User: My target is the chloroplastic iron-sulfur assembly protein IscA from Arabidopsis thaliana: SASVPAAPAMEGLKPAISLSENALKHLSKMRSERGEDLCLRIGVKQGGCSGMSYTMDFENRANARPDDSTIEYQGFTIVCDPKSMLFLFGMQLDYSDALIGGGFSFSNPNATQTCGCGKSFAAEM

The starting design is a 74-residue minibinder: PEEESEEERIERKYELFMRIIRRYIRENGDNLSEEAVERIAREYEFTEREEQVFYFLMQQAIRRRRRRRRRRRQ

Backbone model:
Amino acid sequence: SASVPAAPAMEGLKPAISLSENALKHLSKMRSERGEDLCLRIGVKQGGCSGMSYTMDFENRANARPDDSTIEYQGFTIVCDPKSMLFLFGMQLDYSDALIGGGFSFSNPNATQTCGCGKSFAAEM
Amino acid sequence: PEEESEEERIERKYELFMRIIRRYIRENGDNLSEEAVERIAREYEFTEREEQVFYFLMQQAIRRRRRRRRRRRQ
Repeated sequence: SASVPAAPAMEGLKPAISLSENALKHLSKMRSERGEDLCLRIGVKQGGCSGMSYTMDFENRANARPDDSTIEYQGFTIVCDPKSMLFLFGMQLDYSDALIGGGFSFSNPNATQTCGCGKSFAAEM
Repeated sequence: PEEESEEERIERKYELFMRIIRRYIRENGDNLSEEAVERIAREYEFTEREEQVFYFLMQQAIRRRRRRRRRRRQ
């Protein structure tokens, strides 16, 4: 039988923002269900348990501003406000199918504190 | 004396990065090298993370400049 061996890949160090396989799969499904040319806006706003919180939303590619940072990750386009990259650089977005606590989660190695929900953090540069 | 919030500190750092980036592009155009970024990082005493973020923002600025130049030629 033909099976493709898993590629052991550390695809370079520290992409600006990365998506786990589960996140890519789920986002691709959501995009195809909408039938629009969408990209993913990731941001940071003040608030939440630890003082800062992540935001995410699908956005039509046409609404991206010229000054936005644009990250291509494995065929998916992510847009960020460039100032927010000082907080976000190096984060990974993951997704879980768990019935309780499932959904998107954010992992940022530069956070000094995160809340249990995974949607907020205390920032440090 | 006034205490500066983390957001204000990050805003100032961003403004510094962009000032350096605009000057670099003005003087060097699209010619970006790792050596140049390392030299700048050493001069401004950037941390390793700050250097990575700075390099990323520089690459984004150059990409944006190339897109604008192509549109003008069309």

How does it sit?

Expert: It uses two helices. On helix 1, Ile10, Lys13 and Tyr14 cover the target's Leu86, while Glu11 pairs with target Lys83. On helix 3, Arg49 hydrogen-bonds to the target backbone at Leu86, Phe87 and Phe89, and Phe56 nestles among target Ala16, Ser69, Ile71, Met85 and Phe89. All structures and outcomes here come from computation, not experiment.

User: Call the best design so far the parent. Against it, rate K13V, Y14H and R71A together: helps, hurts, or neutral?

Expert: Hurts, by prediction. Val13 still touches target Leu86, but His14 loses the tyrosine's contact with it. Position 71 has no stable contact either way. The smaller, more polar ring may be responsible, though it isn't tested alone.

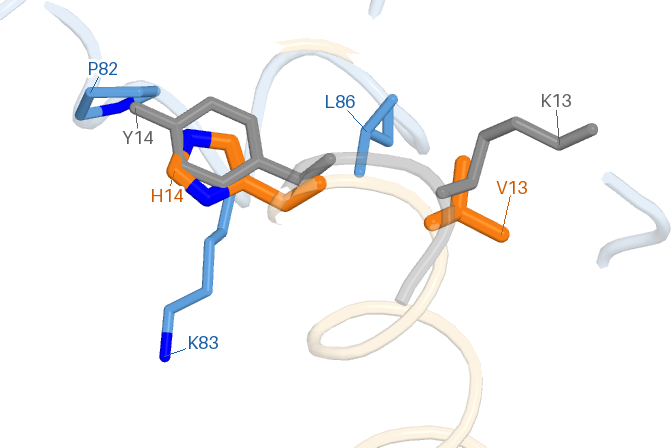
Y14H and K13V beside target Pro82, Lys83 and Leu86, with old side chains gray, new ones orange and target residues blue. Throughout, dashed lines are the polar contacts of just the one model drawn; the text goes by what most predictions agree on, which may be fewer bonds.

User: Assuming the Q52D design were built, would it beat the parent?

Expert: Probably not; they're predicted to be even. Asp52 keeps the glutamine's contact with target Phe89, and both it and binder Glu48 form salt bridges to target Lys14. Binder Glu50 leaves target Met125, however. The parent stays.

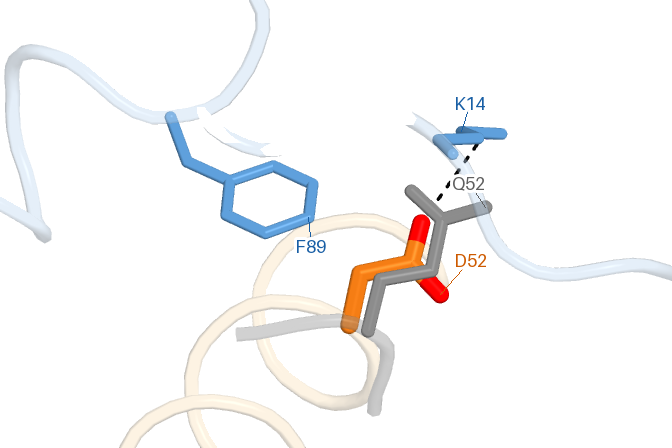
Q52D beside target Lys14 and Phe89.

User: For R64K, which way does binding move?

Expert: Neither way in the prediction. Lys64 rests on target Asp67 as the arginine does and adds backbone hydrogen bonds around it. Binder Arg63 loses its bond to target Thr70, perhaps cancelling the gain.

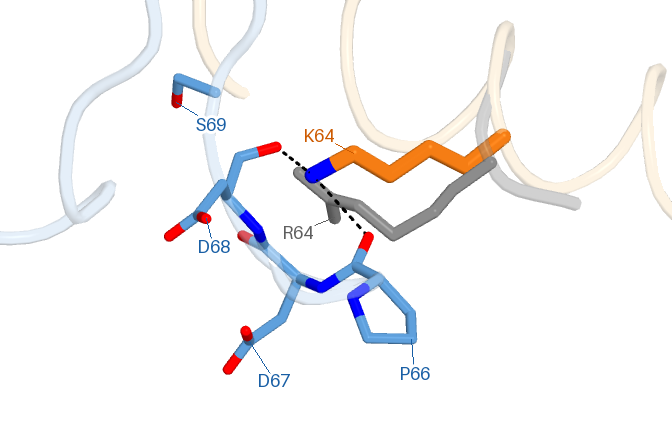
R64K beside target Pro66, Asp67, Asp68 and Ser69.

User: What's the likely effect of E11H, R49I and F56H?

Expert: A predicted loss in binding. His11 gives up the salt bridge to target Lys83, Ile49 cannot make arginine's side-chain hydrogen bonds, and His56 loses target Phe89. The binder also shifts, and any of these edits could contribute.

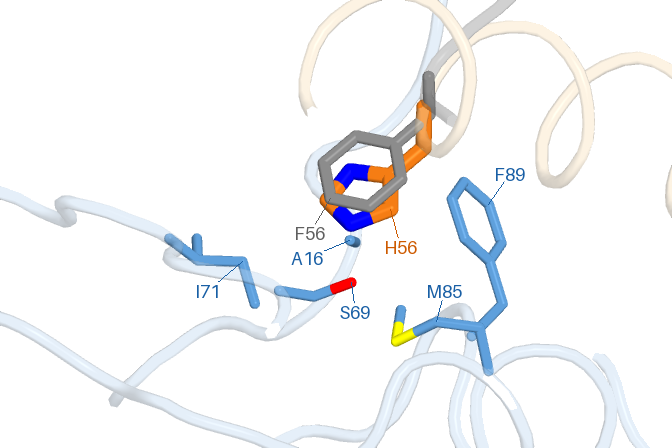
F56H among target Ala16, Ile71, Met85 and Phe89.

User: With E6M, I10Y and F56M, is binding tightened or loosened?

Expert: Greatly loosened, by the look of the prediction. The binder can't be placed reliably, so its new contacts are unknown. Tyrosine may crowd the spot Ile10 occupies against target Leu86, Phe87 and Met125, and methionine may replace Phe56's flat ring poorly.

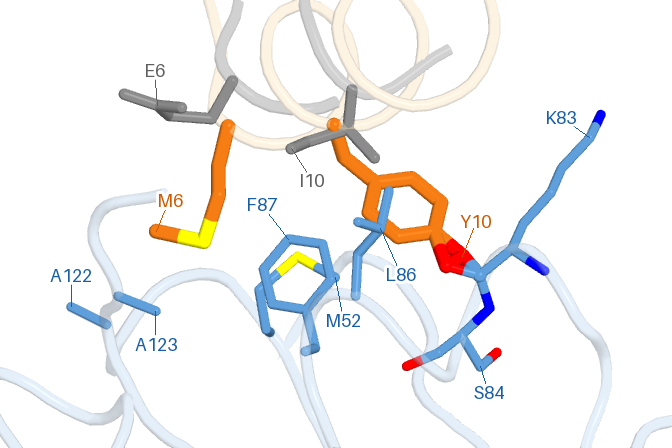
I10Y and E6M near target Met52, Leu86, Phe87 and Ala123.

User: Does the design with Y14H, R49I and F56H bind more tightly than the parent?

Expert: No, less tightly, as modelled, and it sits differently. His14 loses target Leu86, and Ile49 forfeits the backbone bonds. His56 hydrogen-bonds to target Ser69 but leaves Ala16, Ile71 and Phe89, plausibly a poor trade in a mostly hydrophobic patch.

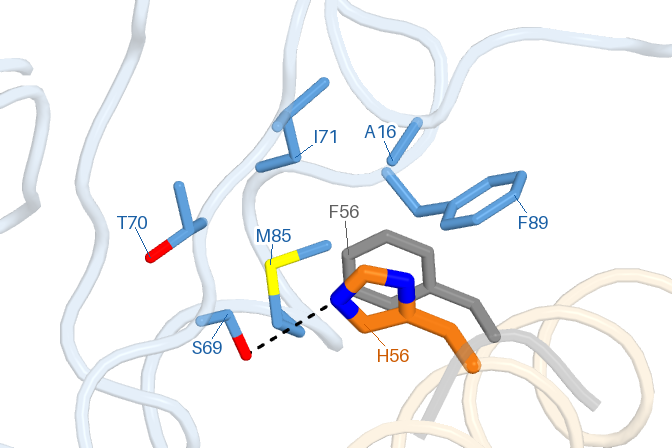
F56H among target Ala16, Ser69, Ile71, Met85 and Phe89.

User: How would you rate E7F, I10V and Y14F?

Expert: They're predicted to help, making this the new parent. Glu7 only grazes target Gln46, whereas Phe7 lies against Gln46, Met52 and Phe87. Val10 and Phe14 keep their predecessors' partners. Burying more nonpolar surface at position 7 is the likeliest reason, although the edits come together.

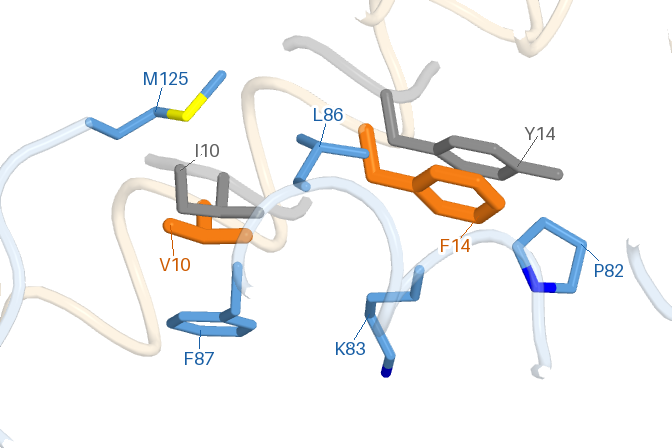
I10V and Y14F against target Pro82, Lys83, Leu86, Phe87 and Met125.

User: If built, would a design with F7Q, R49V and R64M beat this parent?

Expert: Probably not; it's expected to fall short. Gln7 loses target Met52 and Phe87, Val49 touches target Asn110 without any of arginine's hydrogen bonds, and Met64 lets go of target Asp67. The cost can't be assigned to one edit.

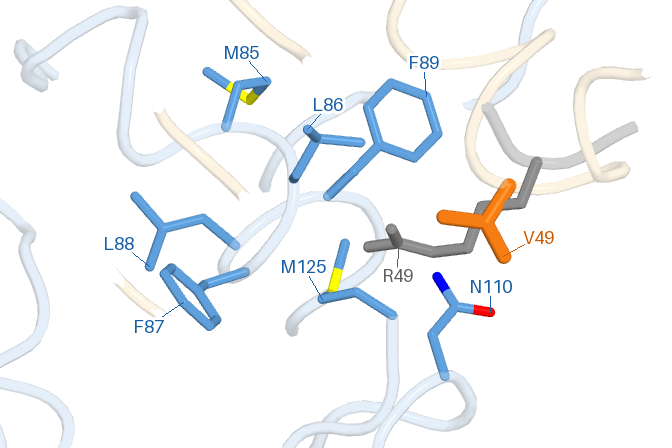
R49V near target Leu86, Phe87, Phe89 and Asn110.

User: For E11Q, R64H and R67F, what's the direction of any change?

Expert: No change is predicted, so the parent stays. Gln11 replaces the salt bridge to target Lys83 with a hydrogen bond, His64 still lies on target Asp67, and Phe67 finds no lasting partner where arginine hardly had one. A neutral polar residue may suffice at position 11.

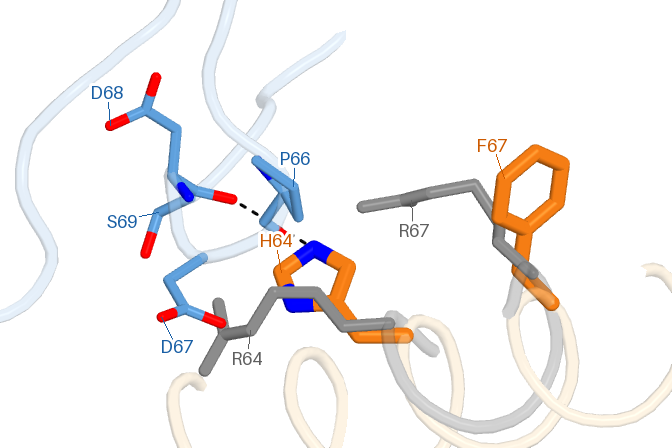
R64H and R67F near target Pro66, Asp67 and Asp68.

User: What's likely to come of E6P, R49V and L57F?

Expert: A loss in computed binding. Pro6 trades glutamate's backbone bonds to target Ala123 and Glu124 for contact with Phe87, and Phe57 moves from target Pro82 to Met85 and Leu86. Val49 again lacks arginine's hydrogen bonds, making it a recurring suspect.

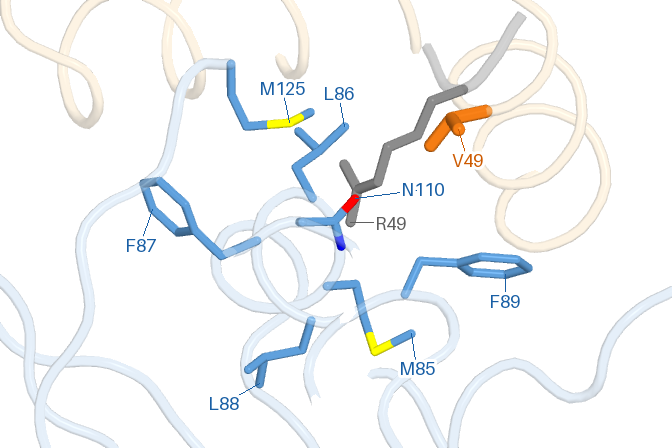
R49V beside target Leu86, Phe87, Phe89 and Asn110.

User: Does F7Y tighten or loosen binding?

Expert: It tightens it slightly in the prediction, and is carried forward. Tyr7 keeps phenylalanine's partners, reaches target Lys45 and hydrogen-bonds to target Lys83. The hydroxyl seems to suit the polar rim of this patch.

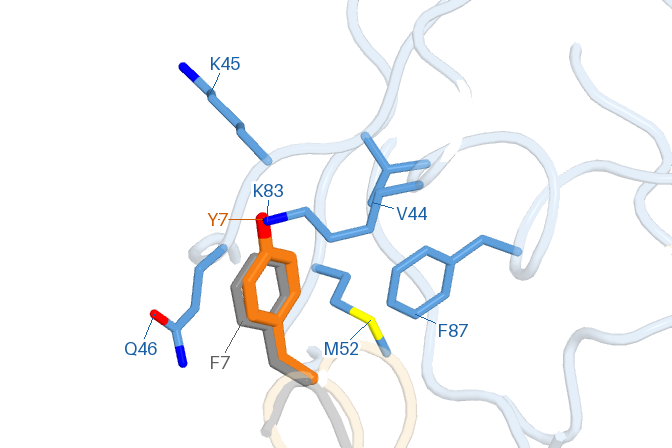
F7Y among target Lys45, Gln46, Met52, Lys83 and Phe87.

User: With F14H, R49I and Y55R, does the design bind more tightly than its parent?

Expert: No, it's predicted to bind less tightly. Arg55 gains a contact with target Leu13, but His14 loses target Leu86 and Ile49 loses the backbone bonds. Tyr7's bond to target Lys83 also disappears. Together, those losses probably outweigh the gain.

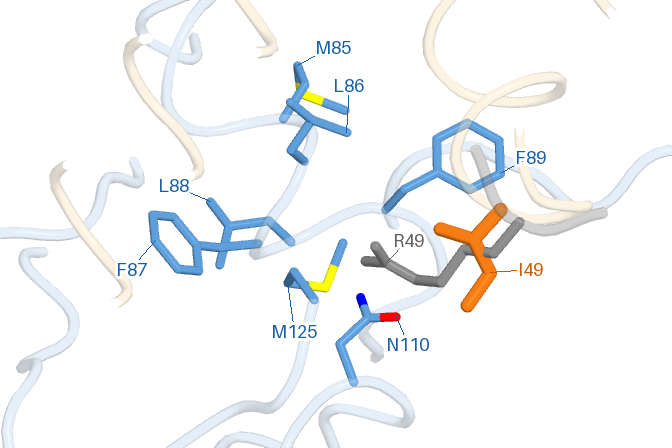
R49I near target Leu86, Phe87, Phe89, Asn110 and Met125.

User: Rate E6P, F56H and L57F: helps, hurts, or neutral?

Expert: Hurts, as computed, though the contacts don't clearly say why. His56 keeps all of phenylalanine's partners and bonds to target Ser69, while Phe57 adds target Met85 and Leu86. Pro6 loses a backbone bond to target Ala123. Burying a polar ring or putting proline in a helix might carry a cost.

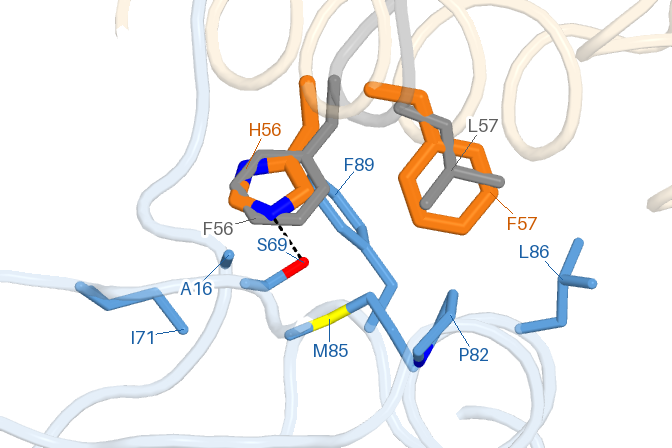
F56H and L57F among target Ser69, Ile71, Met85, Leu86 and Phe89.

User: Assuming a design with E6A, V10A and Q52D were built, would it beat the parent?

Expert: Most likely yes, by a slight predicted margin, so it becomes the parent. Ala6 gives up glutamate's bond to target Ala123, Ala10 keeps target Leu86 and Phe87 while adding Met125, and Asp52 gains a salt bridge to target Lys14. Since Q52D alone is neutral in the starting design, the alanines may help helix 1 settle, or the edits may work jointly.

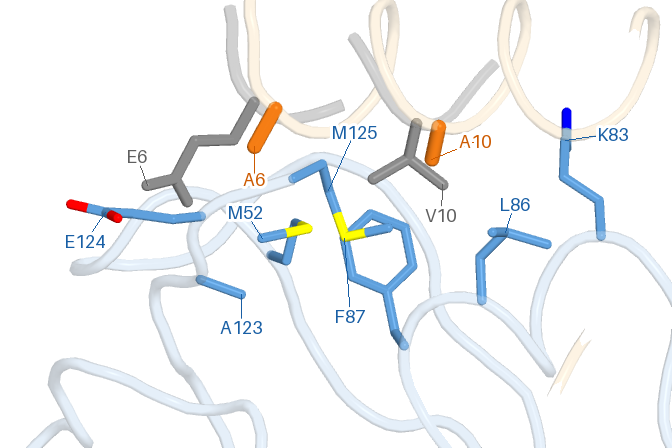
E6A and V10A near target Met52, Leu86, Phe87, Ala123 and Met125.

User: For Y7F, which direction does binding take?

Expert: There's no predicted change, and Tyr7 stays. Phe7 loses target Met52 and the hydrogen bond to Lys83 but keeps the other partners. Given the slight gain from F7Y earlier, the hydroxyl seems marginal at best.

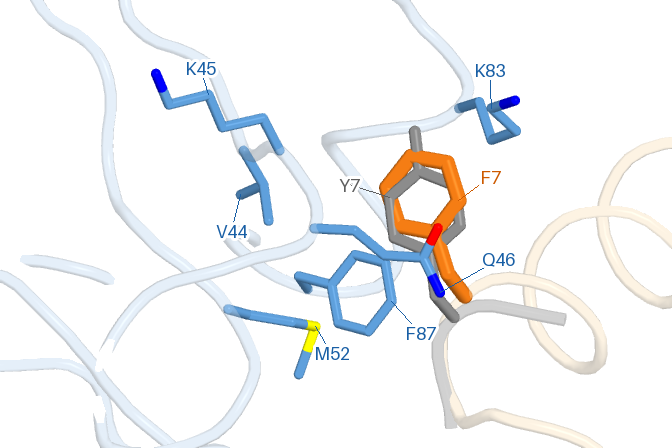
Y7F among target Val44, Lys45, Gln46, Met52, Lys83 and Phe87.

User: Which design is best overall?

Expert: The one carrying E6A, E7Y, I10A, Y14F and Q52D relative to the start: PEEESAYERAERKFELFMRIIRRYIRENGDNLSEEAVERIAREYEFTEREEDVFYFLMQQAIRRRRRRRRRRRQ

It's predicted to bind far better than the starting design, with moderate confidence in the modelled interface.

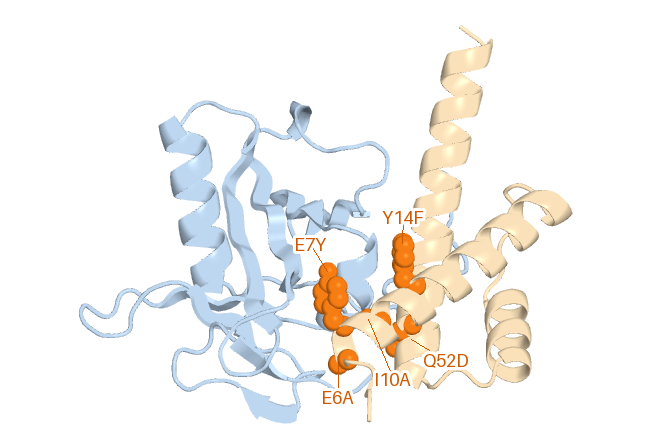
The final complex, with the target pale blue, the binder pale orange and side chains that differ from the start as orange spheres.

User: What does this target want from a binder?

Expert: On helix 1, the predictions favor an aromatic ring at position 7 against target Gln46 and Phe87, a compact nonpolar residue at 10 over target Leu86 and Phe87, and phenylalanine or tyrosine at 14 beside target Pro82. Position 11 can meet target Lys83 with glutamate or glutamine.

On helix 3, they favor Arg49 for hydrogen-bonding to the target backbone and Phe56 for the hydrophobic patch around target Ile71, Met85 and Phe89. Aspartate at 52 complements target Lys14, though it brings no gain alone, and position 64 tolerates lysine or histidine.

They disfavor designs with isoleucine or valine at 49, histidine at 14 or 56, or Pro6 with Phe57, and most of all the combination of Met6, Tyr10 and Met56. Those edits only appear in groups, so each individual warning is an inference.